Mutations in a minibinder designed against Legionella SixA

The target is the phosphohistidine phosphatase SixA from Legionella.

Target sequence: MKIYLVQHGACLEKTINPEQALSAEGKQAVDNLCQFLSFLKLEVHSLWHSEKLRAKQTAEALVAGLIFKGKIESRKGLAPMDAVEPIEKILKQLNQDIVLVGHMPFMGKLVAKLVVNDENQNLVSFVPGTMVCLEQDEDHAWHIQWMINPNVVNKTMLRCS

Starting binder sequence: SEEARKALARTLSALRAIRKYAPDYKAEVREAESLARRARRSRSLAEVQRLAREIEELGDELF

Modelled complex:
């Protein structure tokens, strides 16, 4: 079982846009990520996002980089300050590959909770537009398989076109 | 008590997140700081838990 944890793309400041929609830069970073992801041919069964507009817009943009036939779903429990344990419990019972789109600090805490059972460990340096792949092994232990962020994507995609 | 300690730690965690991810929202940072101070002075577990949730709701609007 693989899960893909995504921090939403860069968004407009609340003083400029109260709904904090993706900025042009944030949308471009997600589109660049999608070009890279298309090489991996990731098949996912579910794509969930937090109720925040920036997470929804990121999830909608991510579809272009995925092999995904389901419906994009808005889910409670993925907000920046939500506790991670409810989602952890759902993932234990889920037998399918999933993308979750959300926020820091939630995503960092979820990675740490799954991998080392301590949400307070800082294992991954998330920035807006970061994607992390976690894989569960035969013993139900979680491992970080890879991560990618806008800096890595920009340098590789622009030079390898 | 253990539950009071956890509730206070929750307020500090939320305040640290606001300072880290939304430092330029100075009014909201000051409000979160005020709420955290009230939580530290409170003798009511229910009040500390409510204040922690308020700080978290502030952060949810900013991240």
């Amino acid at each position: 079982m693989k899960i893909y944890l995504v921090q939403h793309g860069a968004c407009l400041e609340k003083t400029i846009n109260p709904e904090q929609a993706l900025s042009a830069e944030g949308k471009q970073a997600v589109d660049n990520l999608c070009q890279f992801l298309s090489f991996l041919k990731l098949e996912v069964h579910s794509l969930w996002h937090s109720e925040k507009l920036r997470a929804k817009q990121t999830a909608e943009a991510l579809v272009a980089g995925l092999i995904f036939k389901g419906k994009i779903e808005s889910r409670k429990g993925l907000a920046p300050m939500d506790a991670v344990e409810p989602i952890e419990k759902i993932l234990k019972q889920l037998n399918q590959d999933i993308v979750l789109v959300g926020h820091m600090p939630f995503m960092g805490k979820l990675v740490a909770k799954l991998v080392v059972n301590d949400e307070n460990q800082n294992l991954v340096s998330f920035v807006p537009g970061t994607m992390v792949c976690l894989e569960q092994d035969e013993d139900h232990a979680w491992h970080i398989q890879w991560m990618i962020n806008p800096n890595v994507v920009n340098k590789t995609m622009l030079r390898c076109s | 008590s253990e539950e009071a300690r956890k509730a206070l730690a929750r307020t500090l965690s939320a305040l640290r997140a606001i300072r880290k991810y939304a430092p330029d929202y100075k009014a909201e940072v000051r409000e979160a700081e005020s709420l955290a101070r009230r939580a530290r002075r409170s003798r009511s577990l229910a009040e500390v838990q409510r204040l922690a949730r308020e700080i978290e709701e502030l952060g949810d609007e900013l991240f």

All structures and effects described here are computed predictions of the binding interface, not measurements.

1. Y21L replaces an aromatic residue in the binder's first helix with a smaller aliphatic one. The starting design is the initial template, meaning the best design so far, and it has no reliable docked position from which to read contacts. The mutation yields a binder predicted to be equivalent to the template. Its placement is just as uncertain, and it is not retained.

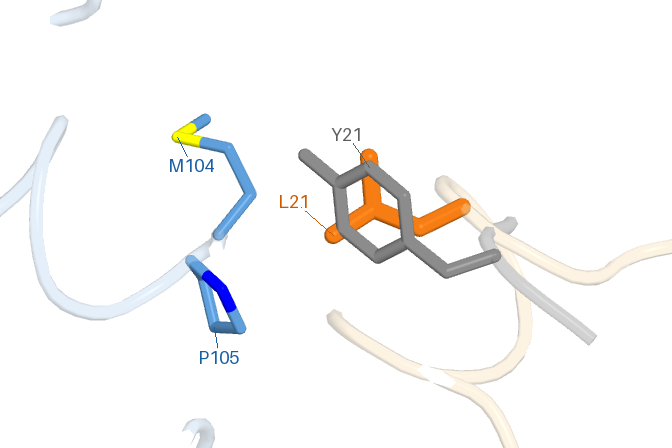
Y21L near target Met104 and Pro105, with the old side chain in gray, the new one in orange and target residues in blue. Here and below, any dashes link polar atoms that lie close in one sampled model; the text follows the consensus of the predictions, so the two can differ.

2. E61L removes a negative charge from the binder's third helix, where the partners of Glu61 cannot be assigned. The modelled interface after this mutation is plausibly less stable. Leu61 gives no dependable pose either, so contacts cannot explain the decline.

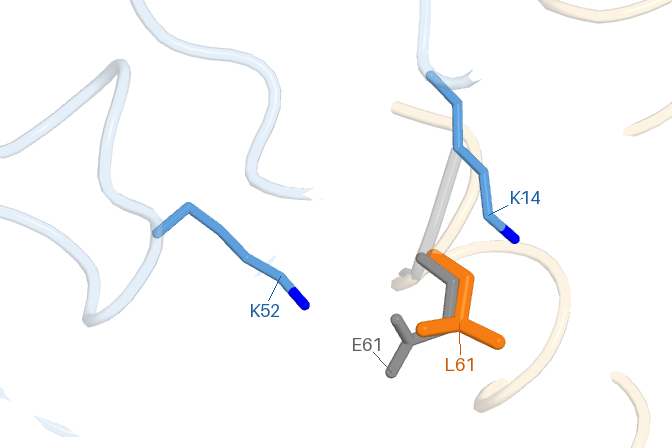
E61L with target Lys14 and Lys52.

3. F63Y adds a hydroxyl to the binder's C-terminal phenylalanine, whose contacts are likewise undefined. Checked computationally, it looks like a downgrade. The variant remains poorly placed; a polar group may be unwelcome on this ring, but no reliable structure supports that inference.

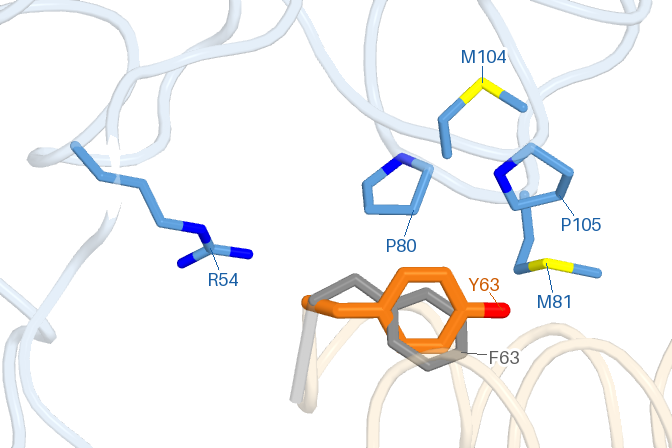
F63Y with target Arg54, Pro80, Met81, Met104 and Pro105.

4. A17R puts a long, positive side chain in the first helix in place of Ala17, which has no assignable partner. Predicted binding is diminished by it. Docking is still ambiguous, leaving the cause open, and the starting design remains the template.

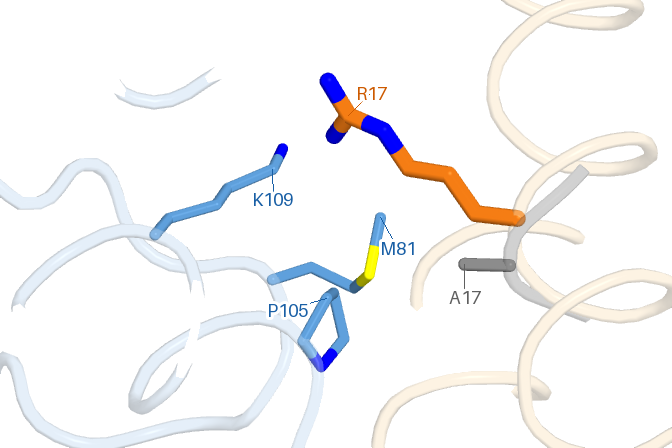
A17R with target Met81, Pro105 and Lys109.

5. K20R and Y25K are made together, in the first helix and the following loop, where neither old residue has defined contacts. They yield a binder predicted to be tighter, which becomes the template. A credible pose now appears, with binder Arg20 resting against target Asn122 and binder Lys25 forming a salt bridge with target Glu13. Charge pairing may help orient the binder, but the gain cannot be assigned to either mutation alone.

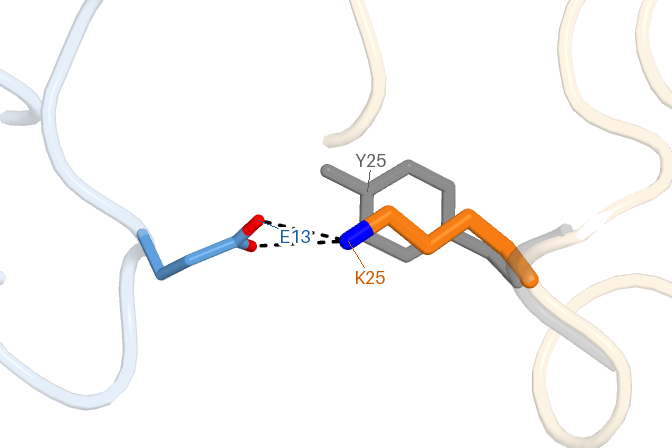
Y25K with target Glu13, the old binder superposed on the new pose.

6. R20T shortens the binder residue that lies against target Asn122. The modelled interface is plausibly as stable as before. Thr20 has no persistent partner, and the bridge from binder Lys25 to target Glu13 also disappears, suggesting that neither contact is essential. The template keeps Arg20.

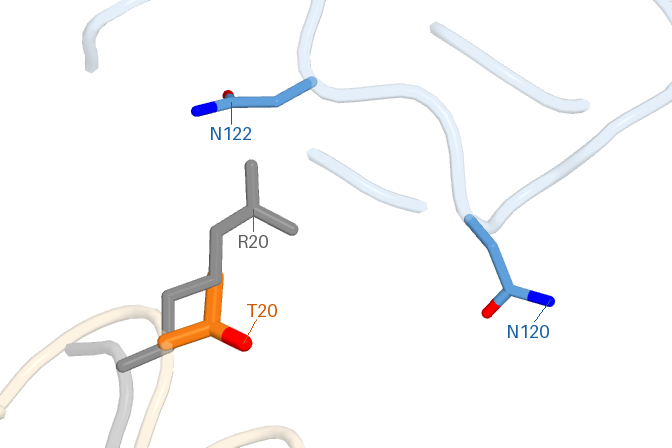
R20T with target Asn120 and Asn122.

7. G59Y introduces a large ring into the third helix, where binder Gly59 only grazes target Pro80 and Met81. In the prediction it looks like a downgrade. The variant no longer docks in a well-defined way. The helix probably passes too close to the target here to accommodate tyrosine.

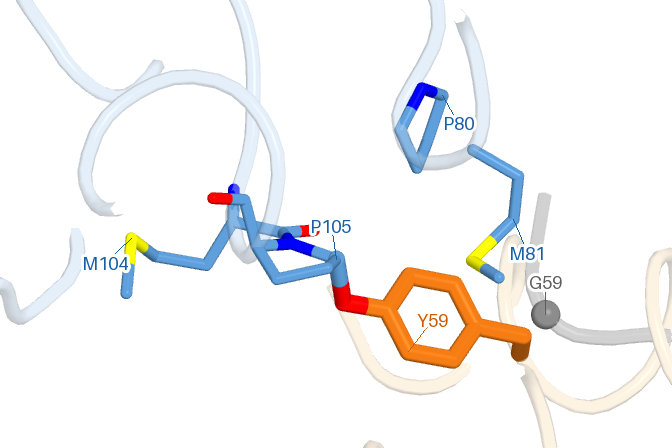
G59Y with target Pro80, Met81, Met104 and Pro105.

8. R16V places a short, branched side chain in the first helix, where binder Arg16 makes glancing contact with target Asn120. Computed binding is essentially unaffected. Val16 makes no lasting contact, consistent with a peripheral position that contributes little, and the template is unchanged.

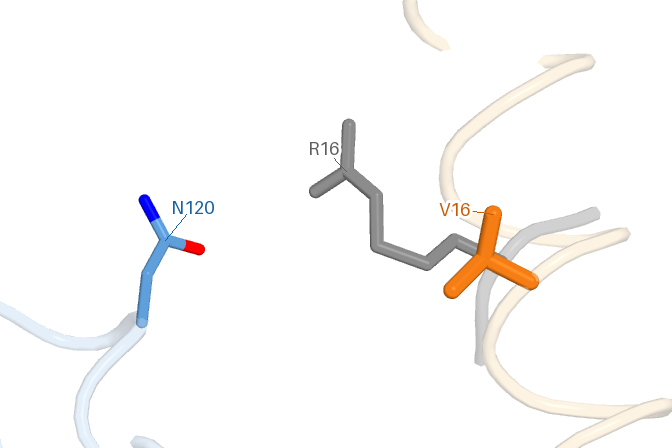
R16V with target Asn120.

9. K25L removes the binder charge that pairs with target Glu13. It yields a binder predicted to match the template. Leu25 does not engage the target, and hydrogen bonds from binder Asp60 to the target Met81 backbone and from the binder Phe63 backbone to target Arg54 are also lost. The salt bridge seems dispensable, perhaps because water competes for both charges. Lys25 stays in the template.

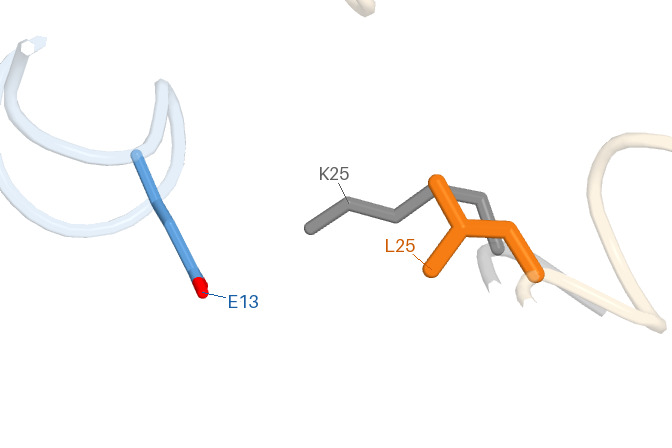
K25L with target Glu13.

10. E61Y replaces a binder glutamate that packs against target Lys14, forms a salt bridge with it, and hydrogen-bonds through its backbone to target Gln20. The predicted interface is plausibly no more or less stable. Tyr61 keeps the packing and the backbone bond, which may matter more than the charge it gives up. Binder Ala17 loses contact with target Pro105, and the Asp60 and Phe63 bonds lost in variant 9 are again absent. The mutation is not adopted.

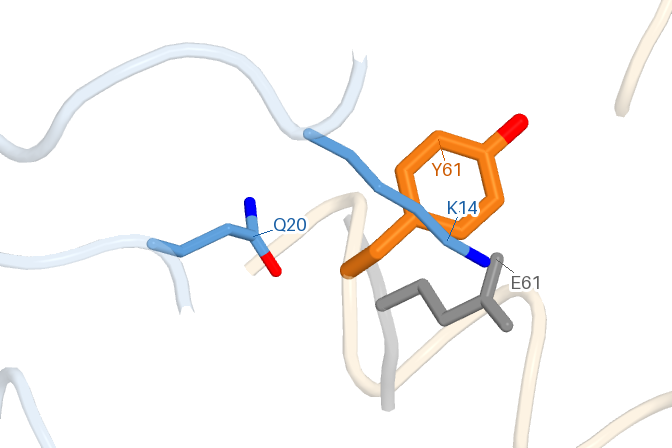
E61Y with target Lys14 and Gln20.

11. R20S and E56Y alter binder Arg20, which touches target Asn122, and third-helix Glu56, which lies against target Met81. Computationally the pair looks like a wash. Ser20 has no steady partner, while Tyr56 preserves the Met81 contact, suggesting that either a ring or the carbons of glutamate can cover this methionine. The binder's Lys25 bridge and the same Asp60 and Phe63 bonds are lost. Neither mutation is carried forward.

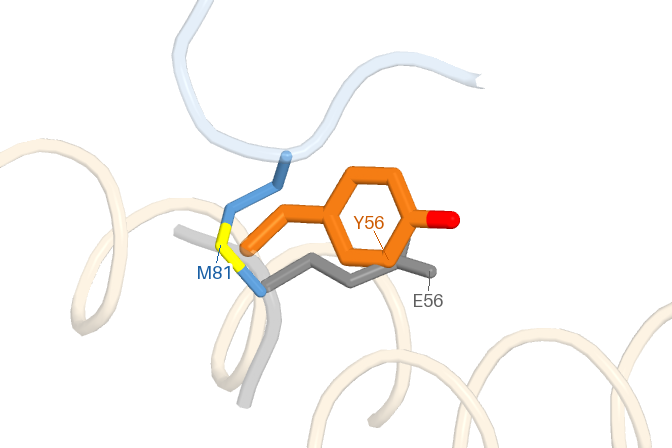
E56Y with target Met81.

12. R20P and D60E are examined together. Binder Arg20 touches target Asn122; binder Asp60 packs against target Pro80 and Met81, bonds to the Met81 backbone, and uses its own backbone to bond to target Arg54. Predicted binding is greatly diminished, and no reliable pose remains. Since threonine and serine are tolerated at position 20, losing arginine is an unlikely cause. Proline may distort the first helix, or the longer glutamate may fit poorly at a close contact; the two effects cannot be separated.

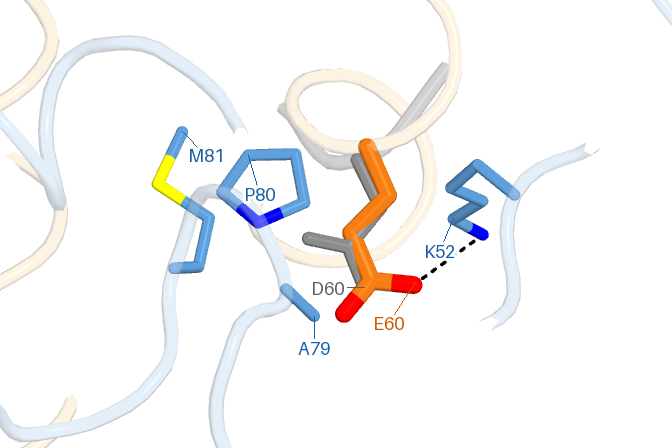
D60E with target Lys52, Ala79, Pro80 and Met81.

13. E61R and F63Y both alter the binder's C-terminal end. Glu61 contacts target Lys14 and Gln20. Phe63 nestles among target Pro80, Met81, Met104 and Pro105, with backbone hydrogen bonds to target His8, Arg54 and His103. The pair yields a binder predicted to be much looser, and its position becomes uncertain. Arg61 would bring like charge close to Lys14, and Tyr63 would put a hydroxyl in nonpolar surroundings. F63Y alone is unfavorable in variant 3, but either mutation could contribute here.

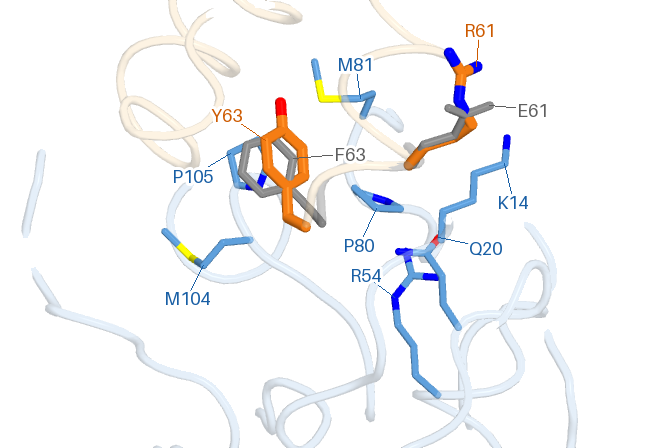
F63Y and E61R, superposed on the earlier design's pose, with target Lys14, Gln20, Arg54, Pro80, Met81, Met104 and Pro105.

14. A17Y enlarges the binder alanine that sits against target Met81 and Pro105. The modelled interface is plausibly about as stable as the template's. Tyr17 keeps both contacts and reaches target Lys109, while the backbone bond from binder Glu61 to target Gln20 is lost. There appears to be room for a neutral ring but no net benefit, and Ala17 is kept.

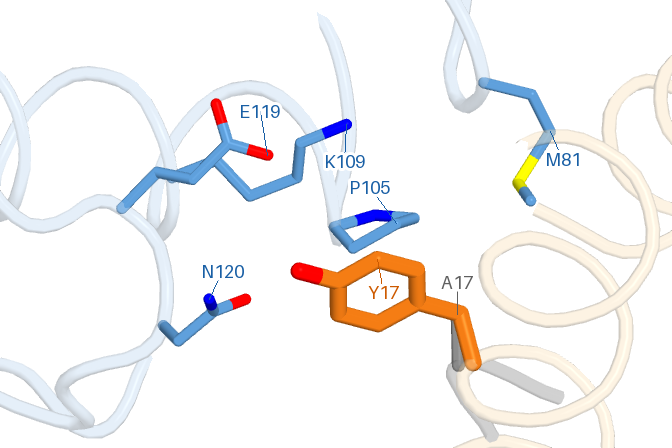
A17Y with target Met81, Pro105, Lys109, Glu119 and Asn120.

15. Y21W enlarges the binder ring that lies on target Met104 and Pro105. The computed result looks like a wash. Trp21 covers the same residues, while binder Ala17 parts from target Pro105 and binder Lys25 from target Glu13. This nonpolar patch seems to accept either aromatic residue without rewarding extra size. The template keeps Tyr21.

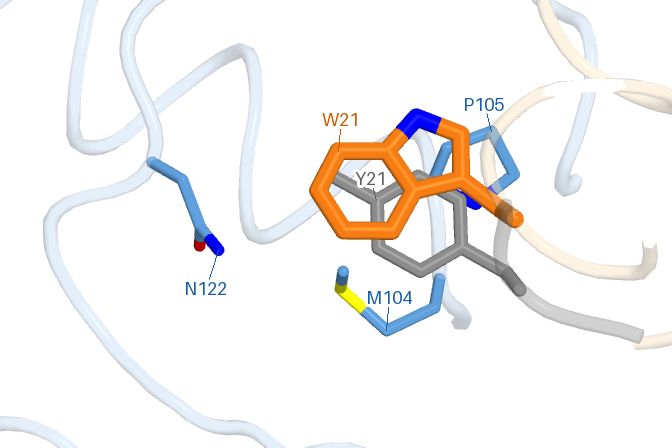
Y21W with target Met104, Pro105 and Asn122.

16. A52R changes a residue in the binder's third helix that has no regular contact with the target. Predicted binding is enhanced, and this variant becomes the template. Binder Arg52 also stays clear of the target, and the bond from binder Asp60 to the target Met81 backbone is lost. The contacts do not explain the gain, which may come from an effect on the binder's own helix.

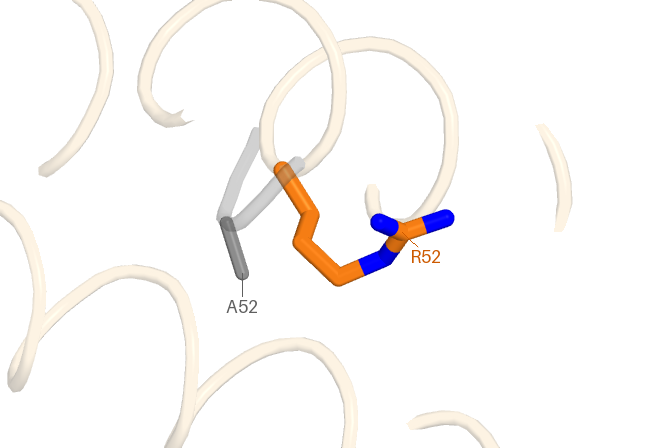
A52R, with no target residue near enough to show.

17. A17E and R37D introduce acidic residues at binder Ala17, which touches target Pro105, and at second-helix Arg37, which has no target partner. They yield a binder predicted to be looser. Glu17 keeps the Pro105 contact, packs against target Lys109 and forms a salt bridge with it; Asp37 stays out of the interface. A charge beside the nonpolar patch may be costly, as A17R also hints, or aspartate may weaken the second helix. The new bridge does not rescue the pair.

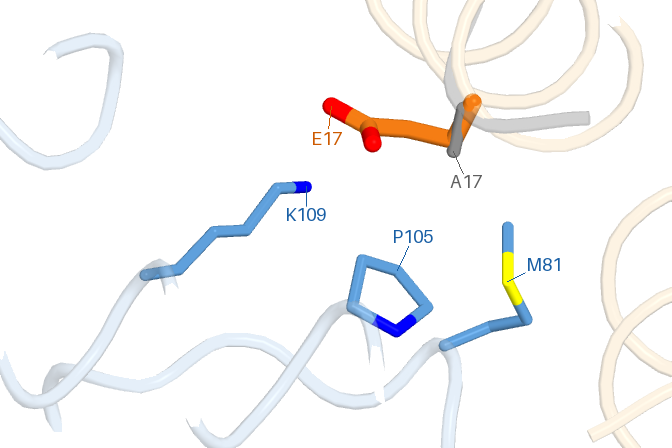
A17E with target Met81, Pro105 and Lys109.

18. A22K adds a positive charge in the loop after the first helix, where binder Ala22 has no steady target contact. The predicted interface is plausibly much more stable, and the variant becomes the template. Lys22 makes no persistent contact either, and neighboring Tyr21 no longer touches target Pro105. Direct contacts therefore do not account for this large gain; a change in the loop's preferred shape is one possibility.

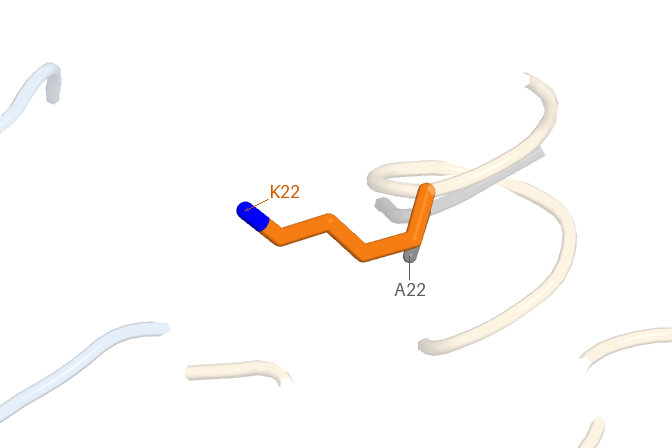
A22K, with no target residue near enough to show.

19. L12E replaces a first-helix leucine that does not engage the target with a charged residue. Checked computationally, it looks like a wash. Glu12 also stays off the interface, which probably explains the tolerance, and Leu12 is retained.

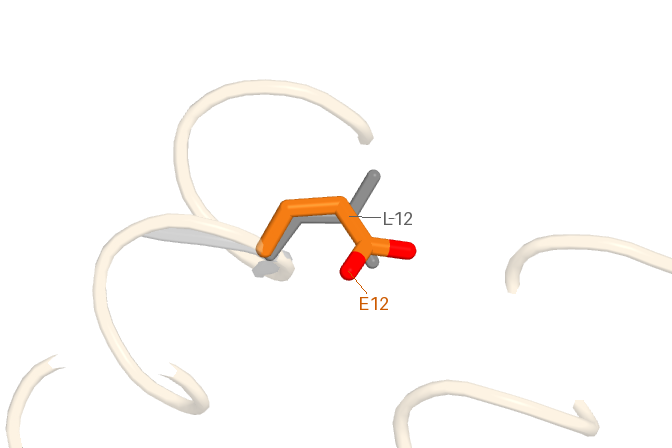
L12E, with no target residue near enough to show.

The best design overall is variant 18, carrying K20R, A22K, Y25K and A52R. It is predicted to bind far better than the starting design and has a confidently modelled interface.

Final binder sequence: SEEARKALARTLSALRAIRRYKPDKKAEVREAESLARRARRSRSLAEVQRLRREIEELGDELF

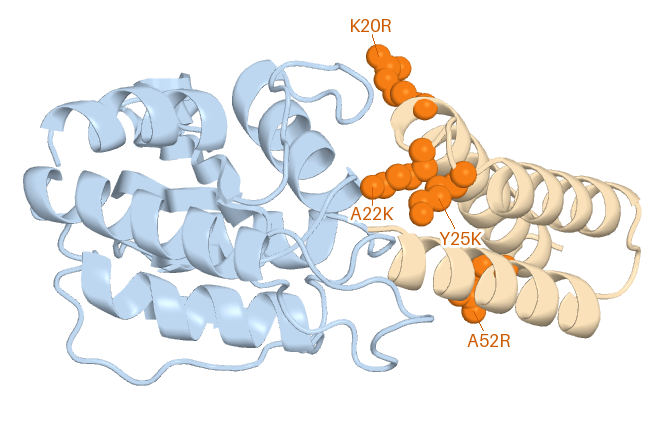
The final complex, with the target in pale blue, the binder in pale orange and side chains that differ from the start as orange spheres.

The predictions favor a binder that covers the nonpolar patch formed by target Pro80, Met81, Met104 and Pro105 and makes polar contacts around it. Binder Phe63 contacts that whole patch, while its backbone bonds to target His8 and His103. Phenylalanine is the favored residue there, as both variants carrying tyrosine fare worse. Nearby, binder Asp60 packs against target Pro80 and Lys52, forms a salt bridge with that lysine, and bonds through its backbone to target Arg54. Binder Glu61 pairs with target Lys14 and makes a backbone bond to target Gln20. Tyrosine is tolerated at 61, whereas leucine is unfavorable in the starting design. Binder position 56, against target Met81, appears to accept glutamate or tyrosine.

On the first helix, the models favor a neutral residue at binder position 17 against target Pro105, with alanine sufficient, and accept tyrosine or tryptophan at 21 against target Met104. Binder Ser13 hydrogen-bonds to target Lys109, although no variant tests it. Binder Lys25 pairs with target Glu13, but this bridge and the long side chains at binder positions 16 and 20 appear individually dispensable. Lys22 and Arg52 of the binder are favored despite making no steady target contact, so positions outside the interface also deserve attention.

The predictions argue against a bulky ring in place of binder Gly59 and against a hydroxyl on Phe63. Charge at position 17 is suspect as well. Proline at 20, glutamate at 60, aspartate at 37 and arginine at 61 also warrant caution, although each appears only in an unfavorable double mutant.